Designing a nanobody against cytidine deaminase

The target is cytidine deaminase from Bacteriovoracales: MKEPVSDIVQKAFKLAQKARENAYADYSKVKVGAAMKAKGSDELFYGANVEVVVNGASVCAERSAVSGMVTGLGGKPELEFVVVCSNTKPALYPCGVCLQVMSEFCSPELDIYIANKDEILEKVKFKDLMPNQYSELPKVLDE

The starting nanobody, numbered sequentially along its chain: EVQLVESGGGLVQAGGSLRLSCVASGITIDFNQLAWYRQPPGNERDWVATIQGRKTRYADSVKGRFTVSRDNAKNTLYLQMNSLEPEDTATYYCWDRDSNIWGQGTLVTVSS

A model of the two together, with the target as the first chain:
């Protein structure tokens, strides 16, 4: 990434790197760490992916971090930014499940920083990864 | 049961074009991270392109020539391949990262 990032984003990246190193990924060897900050709080939350053999029970790094954020702050905090760090080439965007969970806690304008194990490579908007996702319940017809 | 089925491969002259399709069944792919990989004869499987929402990424060797896209109504991932070169000869696979399912592959042969 050619443009500098803020000090708080850089701190979040370091936490995401540490989380990635601790990821439990013996099956795929794909190790991901995530770090995030809510608006109105200086606290950083982070998580790593946890793979299990049973279909559907694995937890992505982003979802792990969201769980910690909700536990720590309570309520429905609004994300200010997220950093995602992976050991893959190309570096990974959040998967669809993680985007769906994150969508509960962010605007379409959420900044997501995509990184490999060494550096932040790209900044993307949530809306560019998950355009036109459900933001409202379907209309219920009057009875 | 999740399946990905590629089609559209074949023999083409250098400079030609092909469009590959990957039809998903047993899942919807609307928000999934999807990719194309290729395996040249006697070589390892190499990354070609990725799509997630509006974002696309390409291997340097195919930039400007290949375009990945999806049609969510048809539950289908596409790879438009233009200006094909003999080095593009490979079996092409689609991959859904969210389910970690691969297709069976479709062979593309580019003759000089």
């Amino acid at each position: 990434m050619k443009e500098p990032v803020s000090d708080i984003v850089q701190k979040a990246f370091k936490l995401a790197q540490k989380a990635r190193e601790n990821a439990y990924a013996d099956y795929s060897k794909v190790k991901v760490g995530a770090a995030m900050k809510a608006k109105g709080s200086d606290e950083l939350f982070y998580g790593a992916n946890v793979e299990v053999v049973v279909n559907g029970a694995s937890v992505c790094a982003e979802r792990s971090a969201v769980s910690g954020m909700v536990t720590g702050l309570g309520g429905k905090p609004e994300l200010e930014f997220v950093v995602v760090c992976s050991n893959t080439k190309p570096a990974l965007y959040p998967c669809g499940v993680c985007l769906q969970v994150m969508s509960e806690f962010c605007s379409p304008e959420l900044d997501i920083y995509i990184a490999n194990k060494d550096e932040i490579l790209e900044k993307v908007k949530f809306k560019d990864l998950m355009p036109n996702q459900y933001s409202e319940l379907p209309k219920v017809l009057d009875e | 049961e999740v399946q990905l089925v590629e089609s559209g491969g074949g023999l083409v002259q250098a400079g030609g074009s092909l469009r590959l399709s990957c039809v998903a069944s047993g899942i919807t792919i609307d928000f999934n991270q999807l990719a194309w990989y290729r395996q040249p004869p006697g070589n390892e499987r190499d990354w070609v392109a990725t799509i997630q929402g509006r974002k696309t990424r390409y291997a340097d060797s195919v930039k400007g020539r290949f375009t990945v896209s999806r049609d969510n109504a048809k539950n289908t991932l596409y790879l438009q391949m233009n200006s094909l070169e003999p080095e593009d000869t490979a079996t092409y696979y689609c991959w859904d990262r969210d389910s970690n399912i691969w297709g069976q592959g479709t062979l593309v042969t580019v003759s000089s």

All structures and binding outcomes here are computed predictions, and none has been measured.

1. With the starting nanobody as the reference, what follows from swapping glycine 53 to arginine in CDR2, plus arginine 97 to lysine and aspartate 98 to glutamate in CDR3? Predicted binding is far weaker. In the reference, Gly53 grazes the target, while Arg97 and Asp98 hydrogen-bond to the backbone of target Tyr93 and Gly96, respectively. Preserving both CDR3 charges does not save this design, which has no reliable pose to reveal the cause.

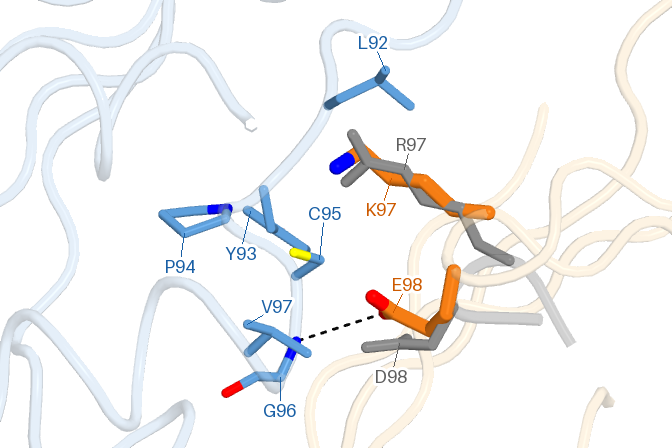
Arginine 97 to lysine and aspartate 98 to glutamate near target Tyr93, Cys95 and Gly96, with old side chains gray, new ones orange and target residues blue. Here and below, any dashes link polar atoms that lie close in one sampled model; the text follows the consensus of the predictions, so the two can differ.

2. How does arginine 57 to tyrosine, in CDR2, fare? It brings a large predicted loss. Arg57 lies against target Pro90 and Tyr93, hydrogen-bonds to the Ala91 backbone and forms a salt bridge with Glu122. Tyrosine's placement is uncertain, but a rigid, neutral ring probably cannot replace a flexible, positive side chain here.

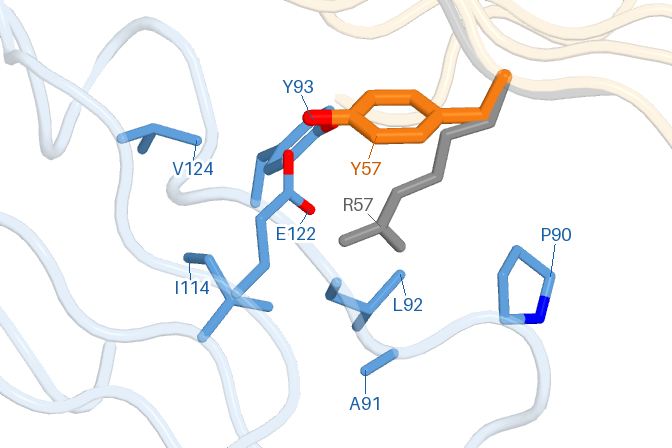
Arginine 57 to tyrosine, laid onto the earlier pose, near target Pro90, Tyr93 and Glu122.

3. What about phenylalanine 31 to leucine in CDR1, with aspartate 98 to isoleucine? Predicted binding is weaker, and no dependable pose emerges. Phe31 rests on target Met130, a contact that leucine could plausibly make. Isoleucine lacks Asp98's means of hydrogen bonding to target Gly96, though either swap could be responsible.

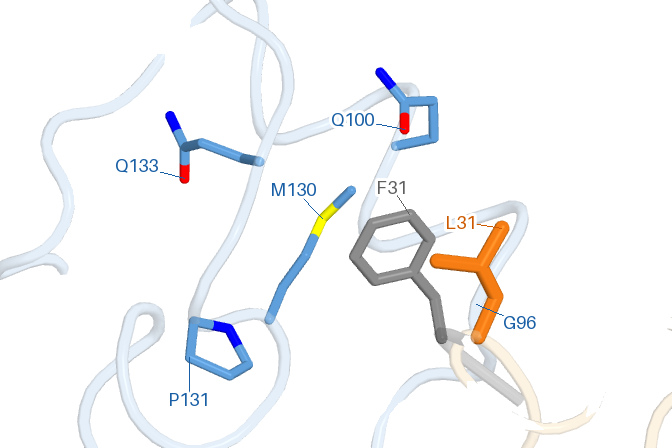
Phenylalanine 31 to leucine near target Met130 and Pro131.

4. What comes of glycine 53 to tyrosine, arginine 57 to proline and aspartate 98 to proline? The predicted loss is large, with the binder's position unresolved. The prolines remove charged groups that meet target Glu122 and Gly96, and may distort the binder's backbone. Tyrosine also adds bulk where Gly53 skirts target Asp128, Leu129 and Pro131.

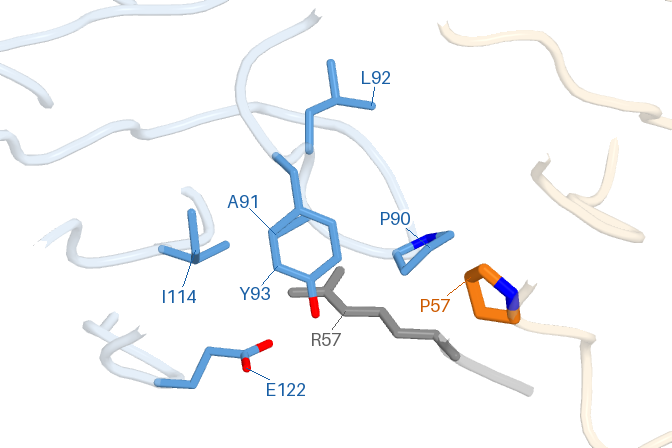
Arginine 57 to proline near target Ala91, Tyr93 and Glu122.

5. How does the design with arginine 97 to serine and aspartate 98 to asparagine compare? It is predicted to bind more weakly. No trustworthy pose is available, but serine is probably too short to cover target Leu92 and Cys95 as Arg97 does. Asparagine keeps Asp98's size without its charge, and the two effects cannot be separated.

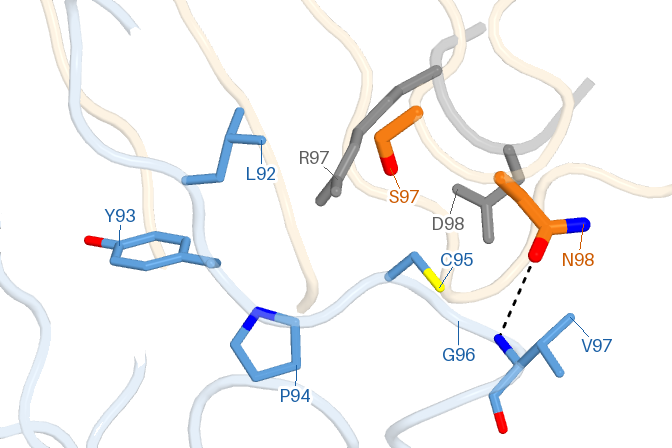
Arginine 97 to serine and aspartate 98 to asparagine near target Leu92, Cys95 and Gly96.

6. What happens with glutamine 33 to glutamate in CDR1, plus glycine 53 to serine? Predicted binding becomes much weaker, and the complex cannot be modelled with confidence. Gln33 leans on target Tyr93 and hydrogen-bonds to its backbone. Glutamate cannot donate a hydrogen bond as the amide can, while serine may crowd a spot that suits glycine.

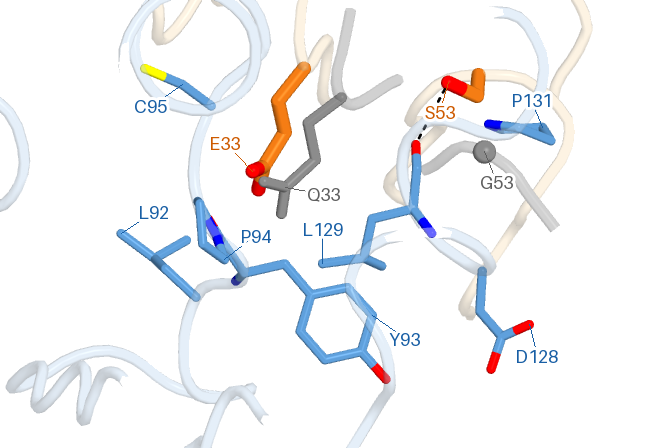
Glutamine 33 to glutamate and glycine 53 to serine near target Tyr93, Asp128 and Leu129.

7. What is the effect of lysine 55 to leucine in CDR2, with arginine 97 to tyrosine? The pair gives a predicted gain and becomes the reference. Leu55 gives up lysine's salt bridge to target Glu122 but still contacts Tyr93, Val124, Asp128 and Leu129, a largely nonpolar patch. Tyr97 loses the backbone bond to target Tyr93 but still covers Leu92 and Cys95. The binder's Trp95 now meets Leu92 too, while its Arg54 leaves target Pro131. Better hydrophobic packing may outweigh the lost polar bonds, though neither swap can claim the gain alone.

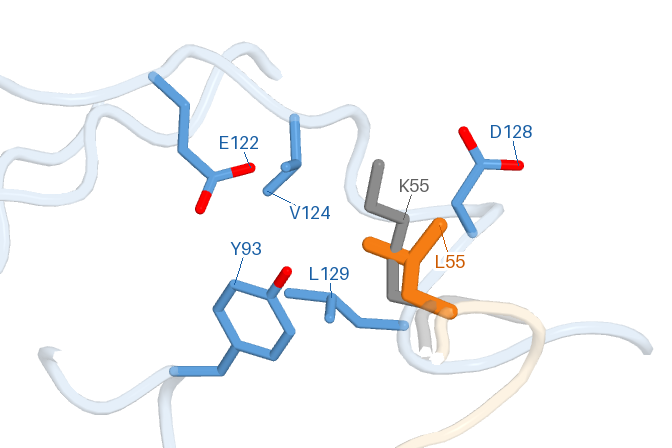
Lysine 55 to leucine near target Tyr93, Val124 and Leu129.

8. What does tyrosine 97 to isoleucine do? It weakens predicted binding, so Tyr97 stays. Ile97 touches target Leu92 but misses Cys95, and the binder's Trp95 also loses Leu92. Being hydrophobic seems insufficient here, and reach and shape probably matter.

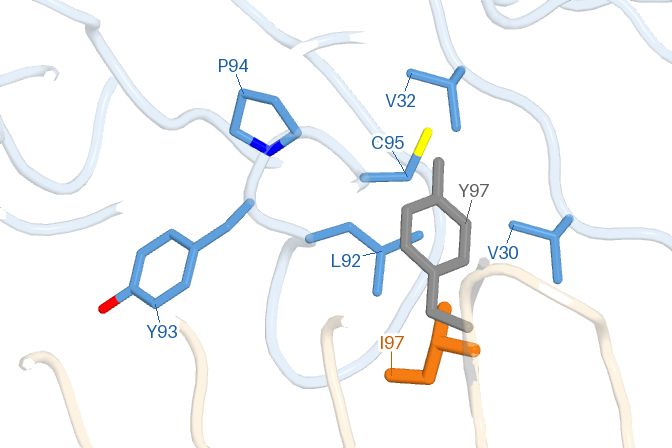
Tyrosine 97 to isoleucine near target Leu92 and Cys95.

9. How do phenylalanine 31 to methionine, arginine 57 to lysine and, in CDR3, asparagine 100 to glutamine perform together? Predicted binding is stronger, and all three enter the reference. Met31 keeps the contact with target Met130. Lys57 still packs on target Tyr93 and bonds to the Ala91 backbone, but trades Pro90 and a hydrogen bond to Tyr93 for a Glu122 salt bridge, which Arg57 lacks in the preceding reference. Gln100 brushes target Val30 as well as Ser28, and the binder's Arg54 regains Pro131. The salt bridge may help, but its share is unknown.

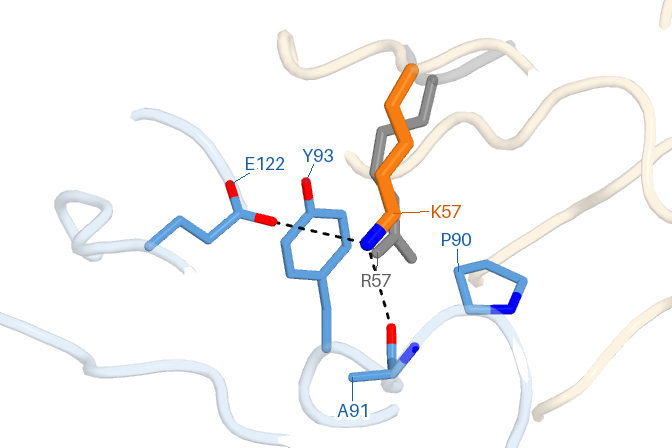
Arginine 57 to lysine near target Ala91, Tyr93 and Glu122.

10. Where does glutamine 33 to methionine lead? The result is a predicted loss. Met33 adds contact with target Leu92 and keeps Tyr93, but gives up the bond to the Tyr93 backbone. Elsewhere, the binder's Gln52 reaches target Leu99 and its Asp98 bonds to the Val97 backbone. These additions do not compensate, suggesting that Gln33's hydrogen bond matters more.

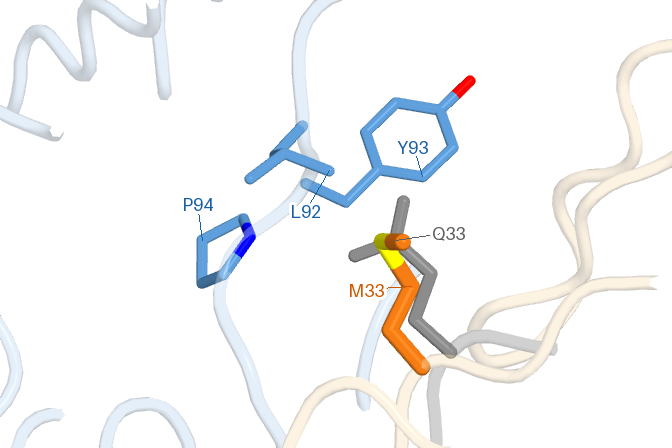
Glutamine 33 to methionine near target Leu92 and Tyr93.

11. What results from glutamine 33 to tryptophan, with arginine 54 to asparagine and leucine 55 to arginine in CDR2? Predicted binding drops sharply, leaving no credible pose. Tryptophan replaces the amide that bonds to target Tyr93, asparagine shortens a side chain resting on Pro131, and arginine brings charge toward Val124 and Leu129. Any of these could contribute.

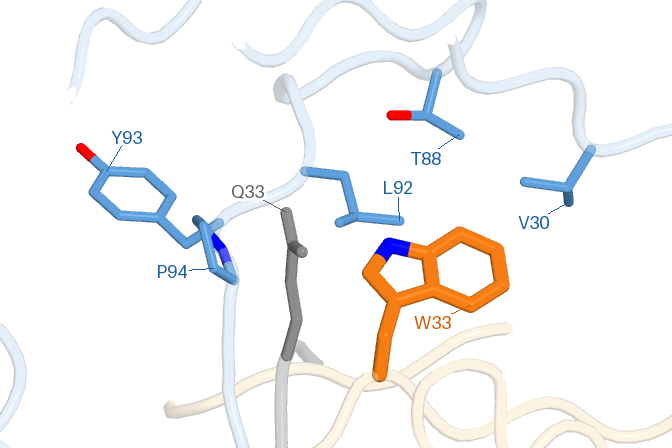
Glutamine 33 to tryptophan near target Leu92, Tyr93 and Pro94.

12. How about glutamine 52 to tyrosine in CDR2, with tyrosine 97 to leucine? This design is predicted to bind far more weakly. Gln52 contacts target Tyr93 and Leu129 and bonds to the Pro94 backbone. Tyr52 keeps all this, adding packing on Pro94, Cys95 and Leu99 and backbone bonds to Cys95 and Gly96. Leu97 retains target Leu92 and Cys95. The contacts do not explain the loss.

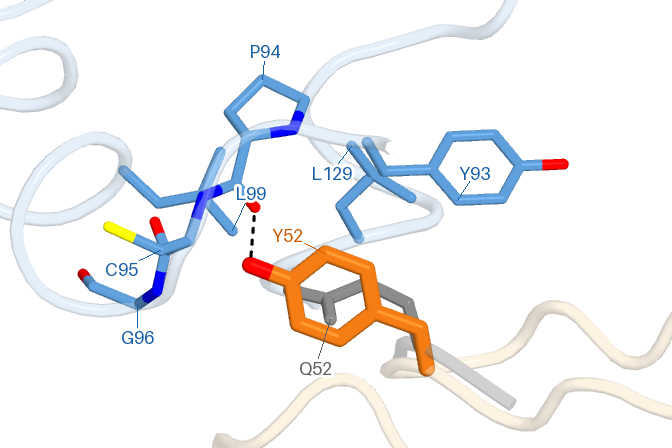
Glutamine 52 to tyrosine near target Tyr93, Pro94, Cys95 and Leu99.

13. What does glutamine 52 to alanine bring? There is a predicted gain, and Ala52 joins the reference. Alanine touches only target Tyr93, giving up Leu129 and the Pro94 backbone bond. Since contacts shrink, the benefit may come from less crowding or from no longer burying a polar amide.

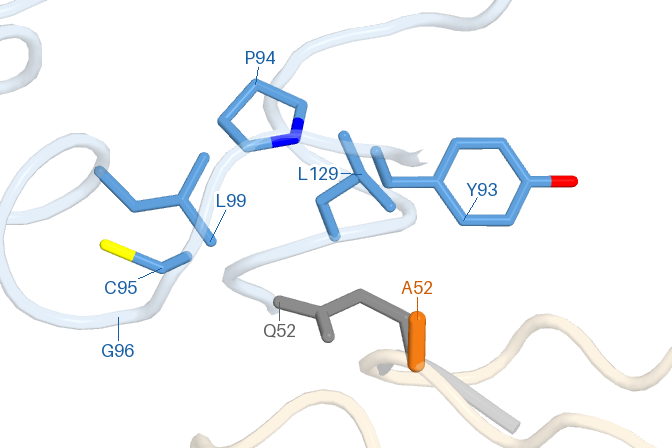
Glutamine 52 to alanine near target Tyr93, Pro94 and Leu129.

14. What follows from arginine 54 to leucine, tyrosine 97 to tryptophan and aspartate 98 to tryptophan? Predicted binding is much weaker. Leu54 keeps its backbone bond to target Asp128 and its packing there and on Pro131, but loses the Asp128 salt bridge. Trp98 trades the bond to target Gly96 for contact with Val97. Trp97 adds target Val30, Val32 and a Tyr93 backbone bond, and Gln100 bonds to target Ser28. The lost polar links, or the added bulk, may outweigh these additions.

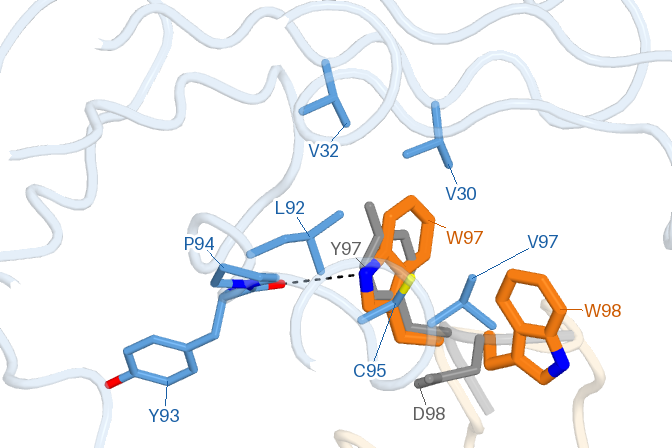
Tyrosine 97 and aspartate 98, each to tryptophan, near target Val30, Val32, Cys95 and Val97.

15. How do alanine 52 to threonine, tyrosine 97 to histidine and aspartate 98 to serine fare? They produce a large predicted loss. Thr52 still touches target Tyr93, and His97 keeps Leu92 and Cys95 while adding a Tyr93 backbone bond. Ser98 loses the bond to target Gly96 and scarcely reaches Cys95. That is the most visible cost, though it is not isolated.

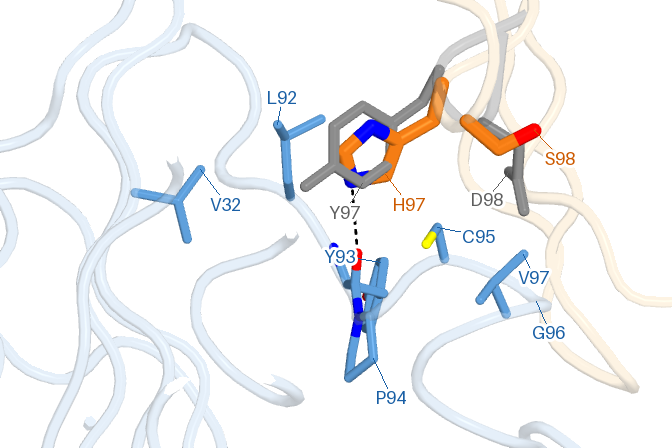
Tyrosine 97 to histidine and aspartate 98 to serine near target Tyr93, Cys95 and Gly96.

Design 13 is the best overall, with a confidently modelled interface and far stronger predicted binding than the start. It carries Met31, Ala52, Leu55, Lys57, Tyr97 and Gln100.

Its sequence is: EVQLVESGGGLVQAGGSLRLSCVASGITIDMNQLAWYRQPPGNERDWVATIAGRLTKYADSVKGRFTVSRDNAKNTLYLQMNSLEPEDTATYYCWDYDSQIWGQGTLVTVSS

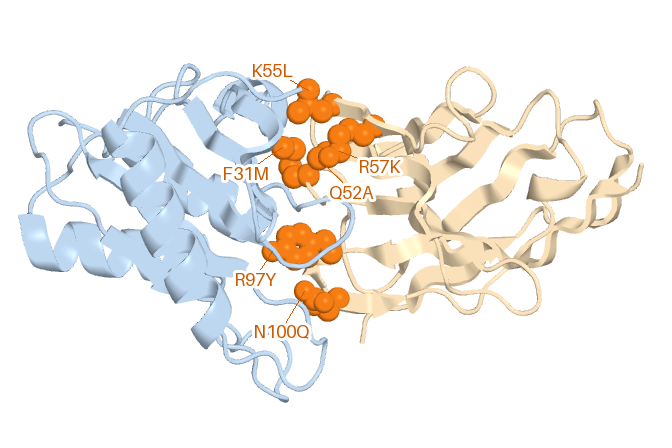
The final complex, with the target pale blue, the binder pale orange and side chains that differ from the start as orange spheres.

The predictions favor a binder that surrounds target Tyr93, using glutamine at 33 to bond to its backbone, a small alanine at 52 and a flexible positive residue at 57 that also reaches Glu122. They favor tyrosine at 97 over target Leu92 and Cys95. Leucine at 55 against target Val124 and Leu129, methionine at 31 against Met130 and glutamine at 100 beside Ser28 also fit, although each arrives with other swaps. In the binder's framework, Tyr37 bonds to the target Lys89 backbone and Trp47 rests on Pro90.

The predictions also favor keeping the binder's Gly53, its Arg54 paired with target Asp128, and its Asp98 bonded to target Gly96. Every design that replaces them loses ground, though none tests them singly. The clearest swaps to avoid are methionine at 33, tyrosine at 57 and isoleucine at 97. Extra bulk added for more contacts also deserves caution, since the designs with Tyr52 or Trp97 touch more of the target yet are predicted to bind far more weakly.